Interviewer: The target is a DUF2750 domain-containing protein from Thalassospira lucentensis, possibly just one domain of it: MSAQTNSTQTNPAPNTDRYTDFLTAVADFEGVWGLYRNGWLIYPGADDQAFCPFFPSQDAAADWEEGAKTGYIPTAITLVELMEGVLPDLAKNNVAAGIFPTRTDGPFLPSHDQLARDLITAFKASLGSK

The starting design is a 67-residue minibinder: MQLSEKDKELFKRFFEEFKEEYPDIDEEEEEKFMRFFVRFLAFGDEDFSDEELRRIARFMFRLLRRR

How does it sit?

Designer: Every structure and binding verdict here comes from computation, not experiment. The binder's second and third helices cover a hydrophobic patch formed by target L79, V80, M83, I120, F123 and L127. Binder F36, F40, F43, I56, F59, M60, L63 and L64 lie against it. Around the rim, binder K32 forms a salt bridge with target E81, R35 and R39 with target E84, and E46 with target K124. Our template is the best design so far, beginning with this one.

Interviewer: True or false: K32→Q/M60→V strengthens binding to the target.

Designer: False; predicted binding gets weaker. In the template, K32 pairs with target E81 and rests on E84, while M60 touches target F123. Glutamine has no charge and valine has less reach, but the mutant has no reliable pose, and I can't separate their effects.

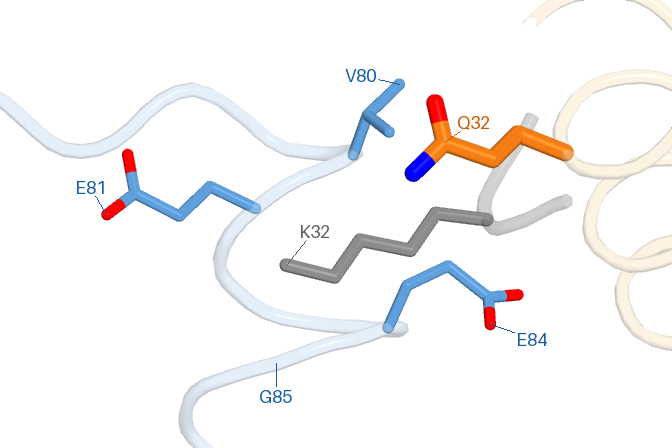
K32→Q near target V80, E81, E84 and G85, with the old side chain gray, the new one orange and target residues blue. Here and below, any dashes link polar atoms that lie close in one sampled model; some don't hold up in repeat predictions, and the text doesn't count them.

Interviewer: Would the F61→K/L63→M mutant bind the target better or worse than the template?

Designer: Far better, the predictions say, so it becomes the template. L63 touches target E30 and V80, whereas M63 lies against T78 and V80. Binder F33 and F59 also pick up target V80, and R39 picks up I120, although F59 leaves L127 and L64 leaves V80. Flexible methionine may let the helix settle more comfortably. Position 61 has no steady contact either way, but lysine could suit its surroundings, so the pair shares the credit.

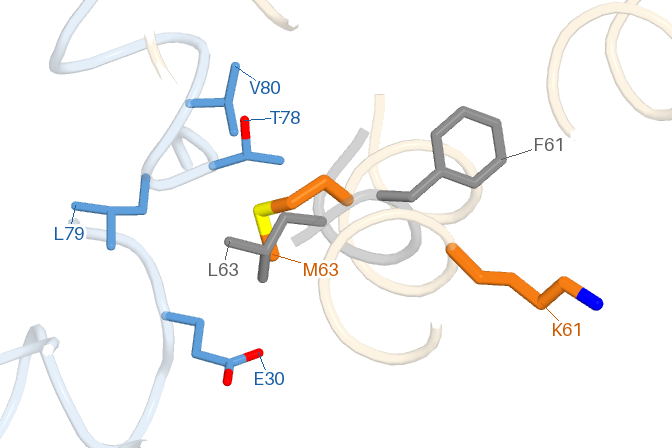
L63→M and F61→K, with target E30, T78, L79 and V80.

Interviewer: Does M63→I improve binding?

Designer: No, it makes predicted binding far worse. The methionine packs against target T78 and V80, and with isoleucine no convincing complex emerges. Both are hydrophobic, so shape probably matters: isoleucine is shorter and branches right beside the backbone.

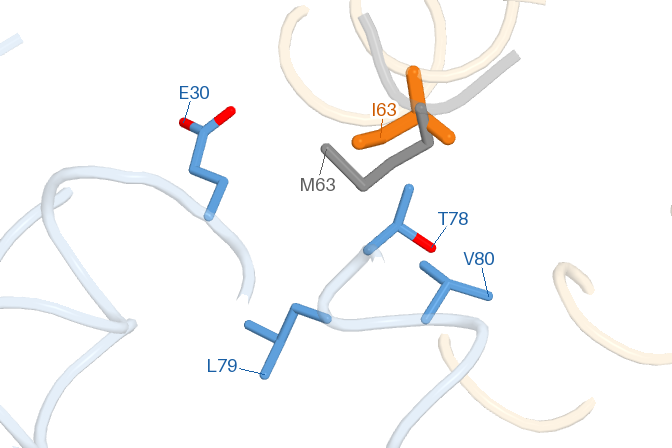
M63→I beside target E30, T78, L79 and V80.

Interviewer: Does K32→Y/R55→Q weaken the interaction?

Designer: Yes, it weakens the modelled interaction greatly. The template's K32 bridges to target E81, and its R55 rests on target L127. The mutant loses both positive charges and puts a bulky ring at the acidic rim. Its placement is too uncertain to show which replacement hurts.

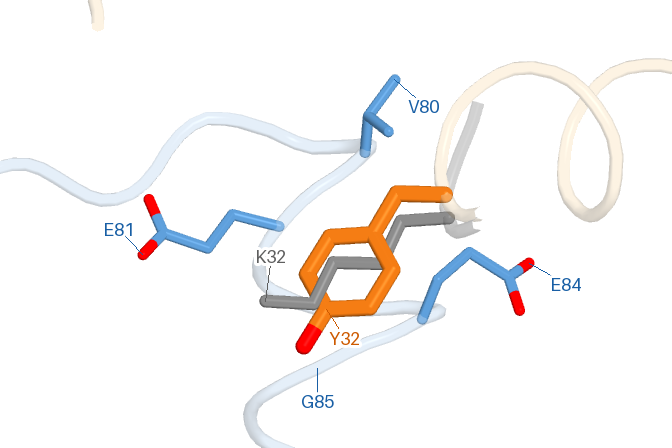
K32→Y near target V80, E81, E84 and G85.

Interviewer: True or false: F40→A strengthens binding.

Designer: True, predicted binding improves, and we keep it. F40 packs against target F123 and L127. Alanine gives that up, and its backbone hydrogen-bonds to target K124, while binder F43 loses its own backbone bond to that lysine. The contacts alone don't explain the gain; perhaps the ring crowds the interface.

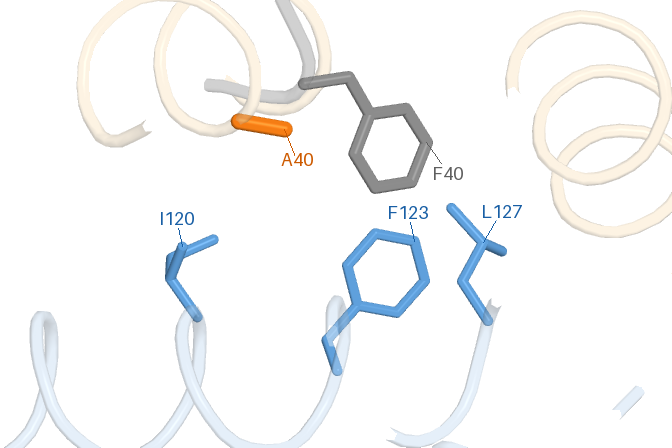
F40→A with target I120, F123 and L127.

Interviewer: Would F36→L/R62→I/R66→I bind better or worse than the template?

Designer: Far worse, by prediction, with no dependable pose. F36 sits centrally, against target L79, V80, M83, E84, I120 and F123. R62 forms a salt bridge with target E30, though it also lies near the like charge of K130. R66 hydrogen-bonds to the backbone of target F29 and E30. Leucine offers less surface, and isoleucine side chains can make neither polar interaction, so any of these could be responsible.

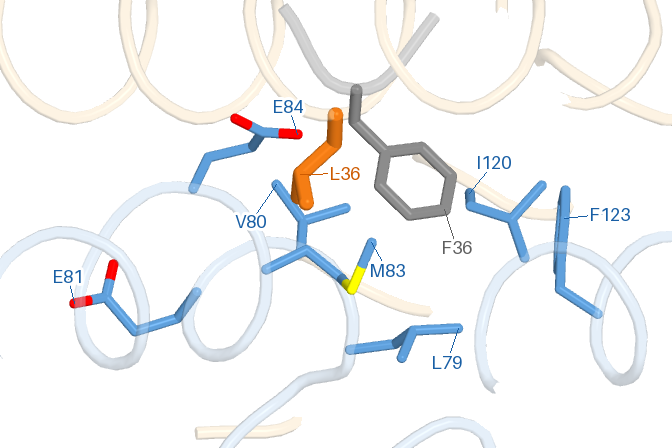
F36→L, with the mutant laid onto the template's pose, among target L79, V80, E81, M83, E84, I120 and F123.

Interviewer: Does R35→Q/F36→L/R62→K improve binding?

Designer: No, computed binding is far worse, again without a trustworthy pose. R35 leans on target E84, and glutamine removes a positive charge there. Lysine at 62 keeps the charge that pairs with target E30, and R66 is intact. That turns suspicion toward the shared F36→L, without isolating it.

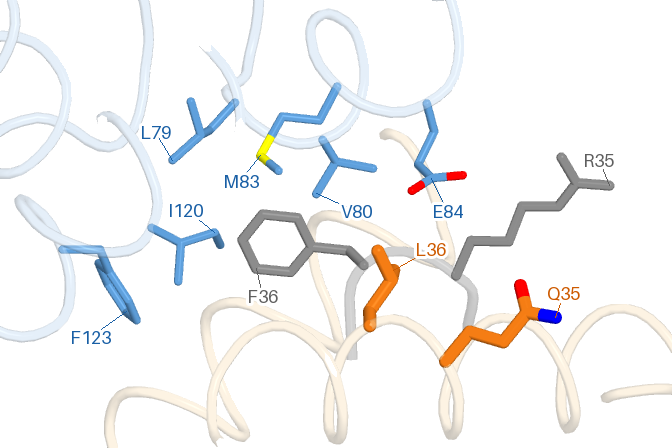
F36→L and R35→Q with target L79, V80, M83, E84, I120 and F123.

Interviewer: Does F36→I alone weaken the interaction?

Designer: Yes, the predicted interaction is much weaker, and the binder finds no clear seat. This time position 36 is isolated. Phenylalanine spans the patch from target V80 and M83 across to I120 and F123. I infer that a smaller, branched side chain can't fill that space, however hydrophobic it is.

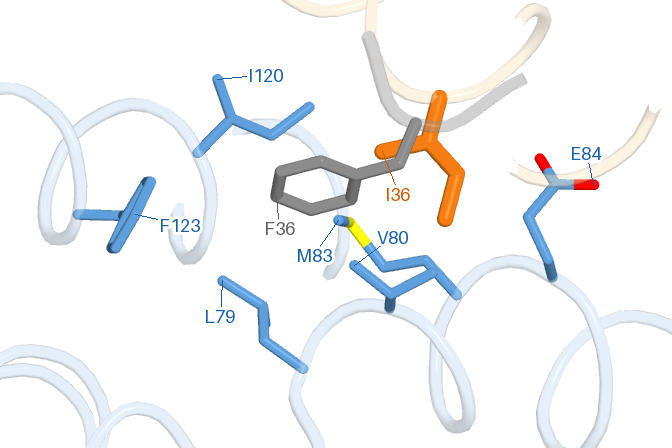
F36→I facing target L79, V80, M83, E84, I120 and F123.

Interviewer: True or false: F36→N/R55→H/R66→N strengthens binding.

Designer: False; expected binding gets far weaker, and the pose is unresolved. Asparagine puts a small polar group where F36 meets the hydrophobic patch. In this template R55 hydrogen-bonds to the backbone of target L127 and G128, as R66 does to F29 and E30, and shorter side chains may not reach. Losing F36 could be enough, so this says little about either arginine.

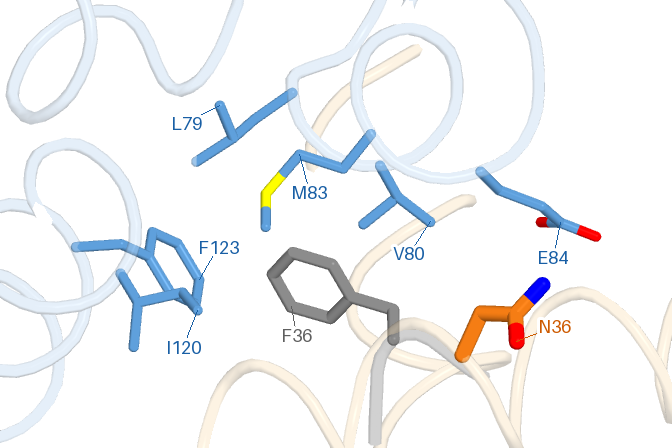
F36→N among target L79, V80, M83, E84, I120 and F123.

Interviewer: Would F33→M/F43→L/R66→L bind better or worse than the template?

Designer: The computed verdict is far worse. F33 covers target V80, the loop residue F43 covers target I120 and T121, and R66 holds the backbone at target F29 and E30. Two rings and a hydrogen-bonding side chain go at once, and no credible pose remains to sort out the causes.

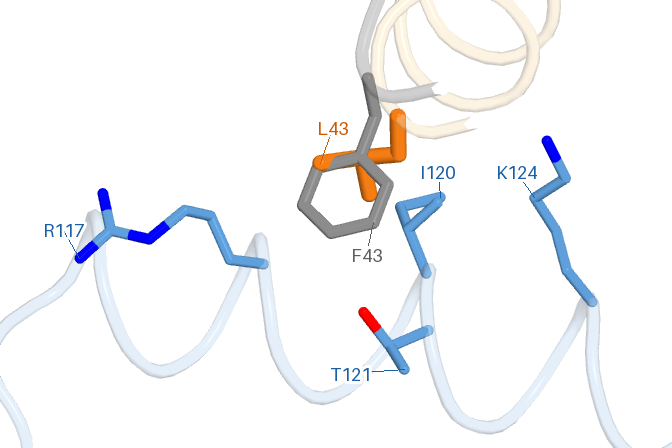
F43→L near target R117, I120, T121 and K124.

Interviewer: Does F43→M improve binding?

Designer: No, it makes predicted binding worse. Methionine keeps target I120 but trades T121 for R117. Elsewhere, binder R35 gains a salt bridge with target E84 and F48 touches K124, yet these don't compensate. A flat ring probably covers this edge better than a flexible chain.

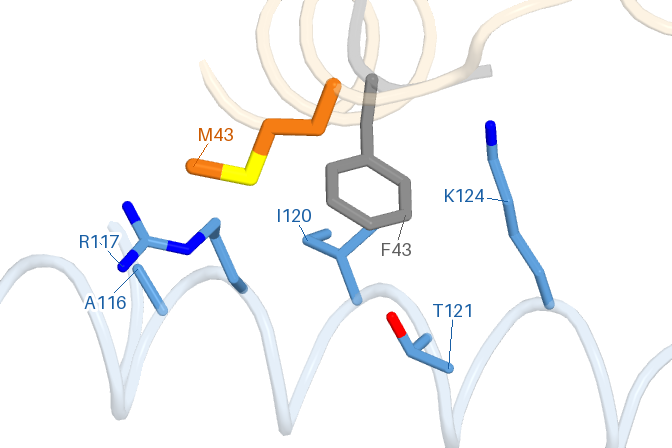
F43→M with target A116, R117, I120, T121 and K124.

Interviewer: Does R39→V/I56→T weaken the interaction?

Designer: Yes, severely in the model, which can't place the mutant with confidence. R39 does two jobs: it packs against target M83 and I120, and its charged tip pairs with E84. Valine has neither the length nor the charge. Threonine also makes position 56, which touches target L127, smaller and more polar, so the cause stays open.

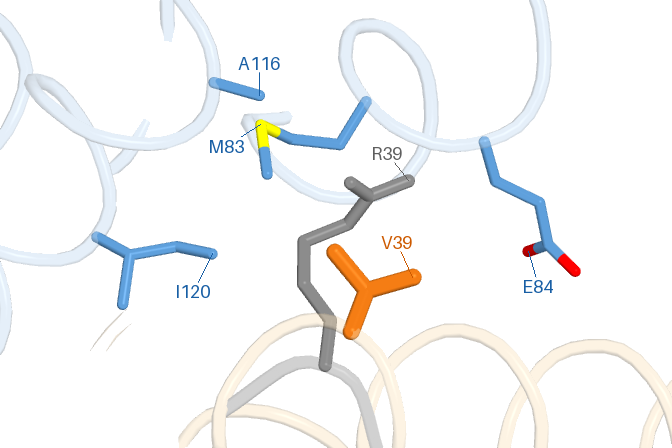
R39→V near target M83, E84, A116 and I120.

Interviewer: True or false: F59→M strengthens binding.

Designer: False; predicted binding gets far weaker. The template's F59 touches target E30, L79, V80 and F123. Methionine may fit poorly in the space the ring occupies, but without a settled pose the contacts can't tell us why.

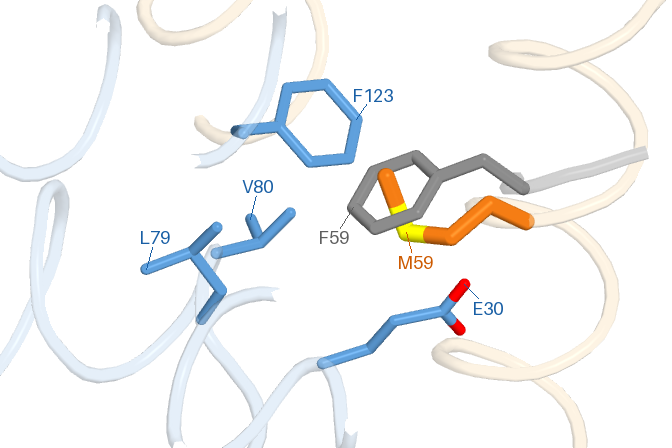
F59→M beside target E30, L79, V80 and F123.

Interviewer: Would D47→G/F59→A bind better or worse than the template?

Designer: Better, according to the model, and both replacements carry forward. Alanine retains only target F123, but binder M63 now reaches target L79, and K32 packs against E81 and G85. So the ring is dispensable in this combination. Perhaps alanine leaves room for neighbours to settle where methionine gets in the way. Position 47 has no steady contact before or after, but glycine may ease the loop, so neither replacement gets sole credit.

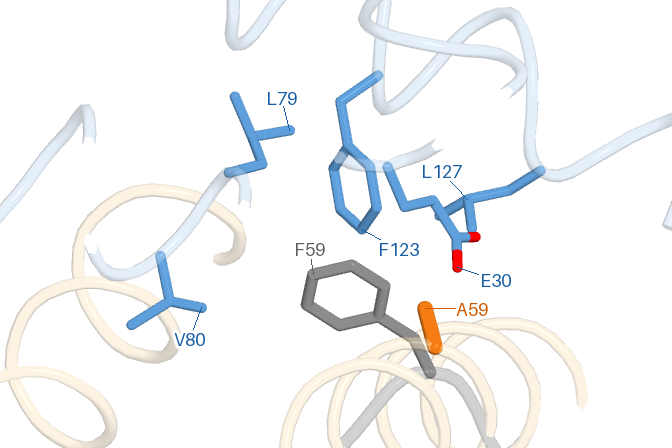
F59→A with target E30, L79, V80, F123 and L127.

Interviewer: Does K32→Q/F43→Y/I56→T improve binding?

Designer: Yes, it is predicted to, giving a new template. Tyrosine keeps the ring against target I120, T121 and K124 and adds a hydrogen bond to T121. Position 56 shifts from target L127 to F123. Q32 keeps only target E84, losing the E81 salt bridge. Binder F48 gains target I120 and F123, and R39 packs against E84, while A40 loses its bond to K124.

The tyrosine is an appealing explanation, but it isn't isolated. K32→Q and I56→T each appear in an earlier losing mutant, which shows why a group's result can't be assigned to every member.

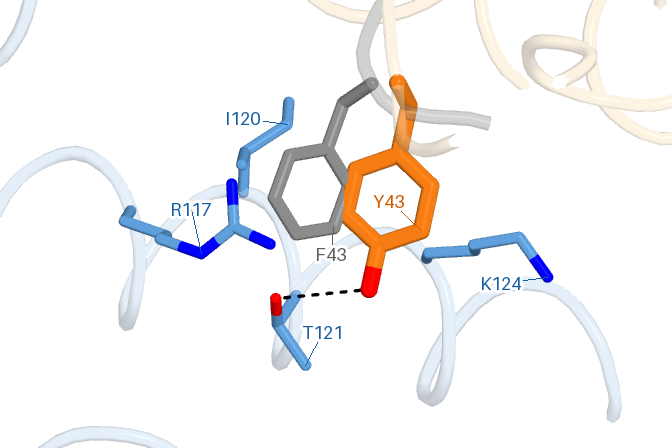
F43→Y with target R117, I120, T121 and K124.

Interviewer: Does E27→P weaken the interaction?

Designer: No, the predicted interaction tightens, and the proline stays. Neither residue makes steady contact with the target, so contacts don't explain it. Position 27 lies at the beginning of the second helix, where proline can fit and may steady the backbone.

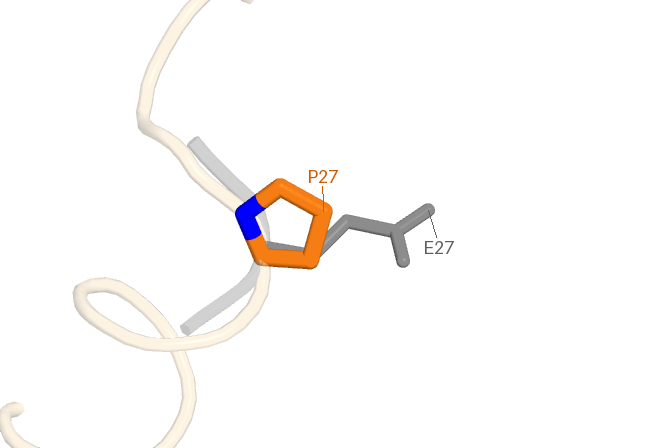
E27→P, with no target residue close enough to be drawn.

Interviewer: Which design comes out best overall?

Designer: That last mutant: MQLSEKDKELFKRFFEEFKEEYPDIDPEEEEQFMRFFVRALAYGDEGFSDEELRRTARAMKRMLRRR

It carries E27→P/K32→Q/F40→A/F43→Y/D47→G/I56→T/F59→A/F61→K/L63→M. It is predicted to bind far better than the start, with a confidently modelled interface.

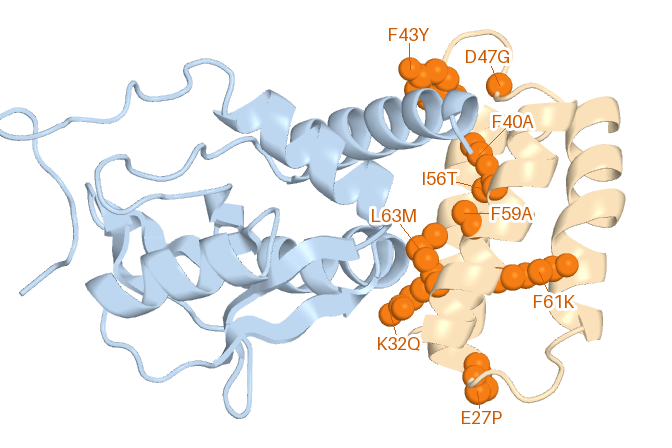
The whole final complex, with the target pale blue, the binder pale orange and side chains that differ from the start as orange spheres.

Interviewer: What does this target want from a binder?

Designer: The predictions favor phenylalanine at binder position 36, filling the central hydrophobic patch, and flexible methionine at 63, against target T78, L79 and V80. They favor a ring at 43, over target I120 and T121, with tyrosine able to add a hydrogen bond. Binder F33 and F48 extend the hydrophobic cover, while small residues work at 40 and, in combination, at 56 and 59.

At the rim, the best model uses long charged side chains: binder R39 pairs with target E84, R62 with E30, and E52 with K124, while R55 and R66 bond to the target's backbone. None of these is tested alone, so their individual importance is less certain.

The predictions argue against shrinking position 36, isoleucine at 63, and methionine at 43 or 59. They favor hydrophobic side chains of the right shape over bulk everywhere.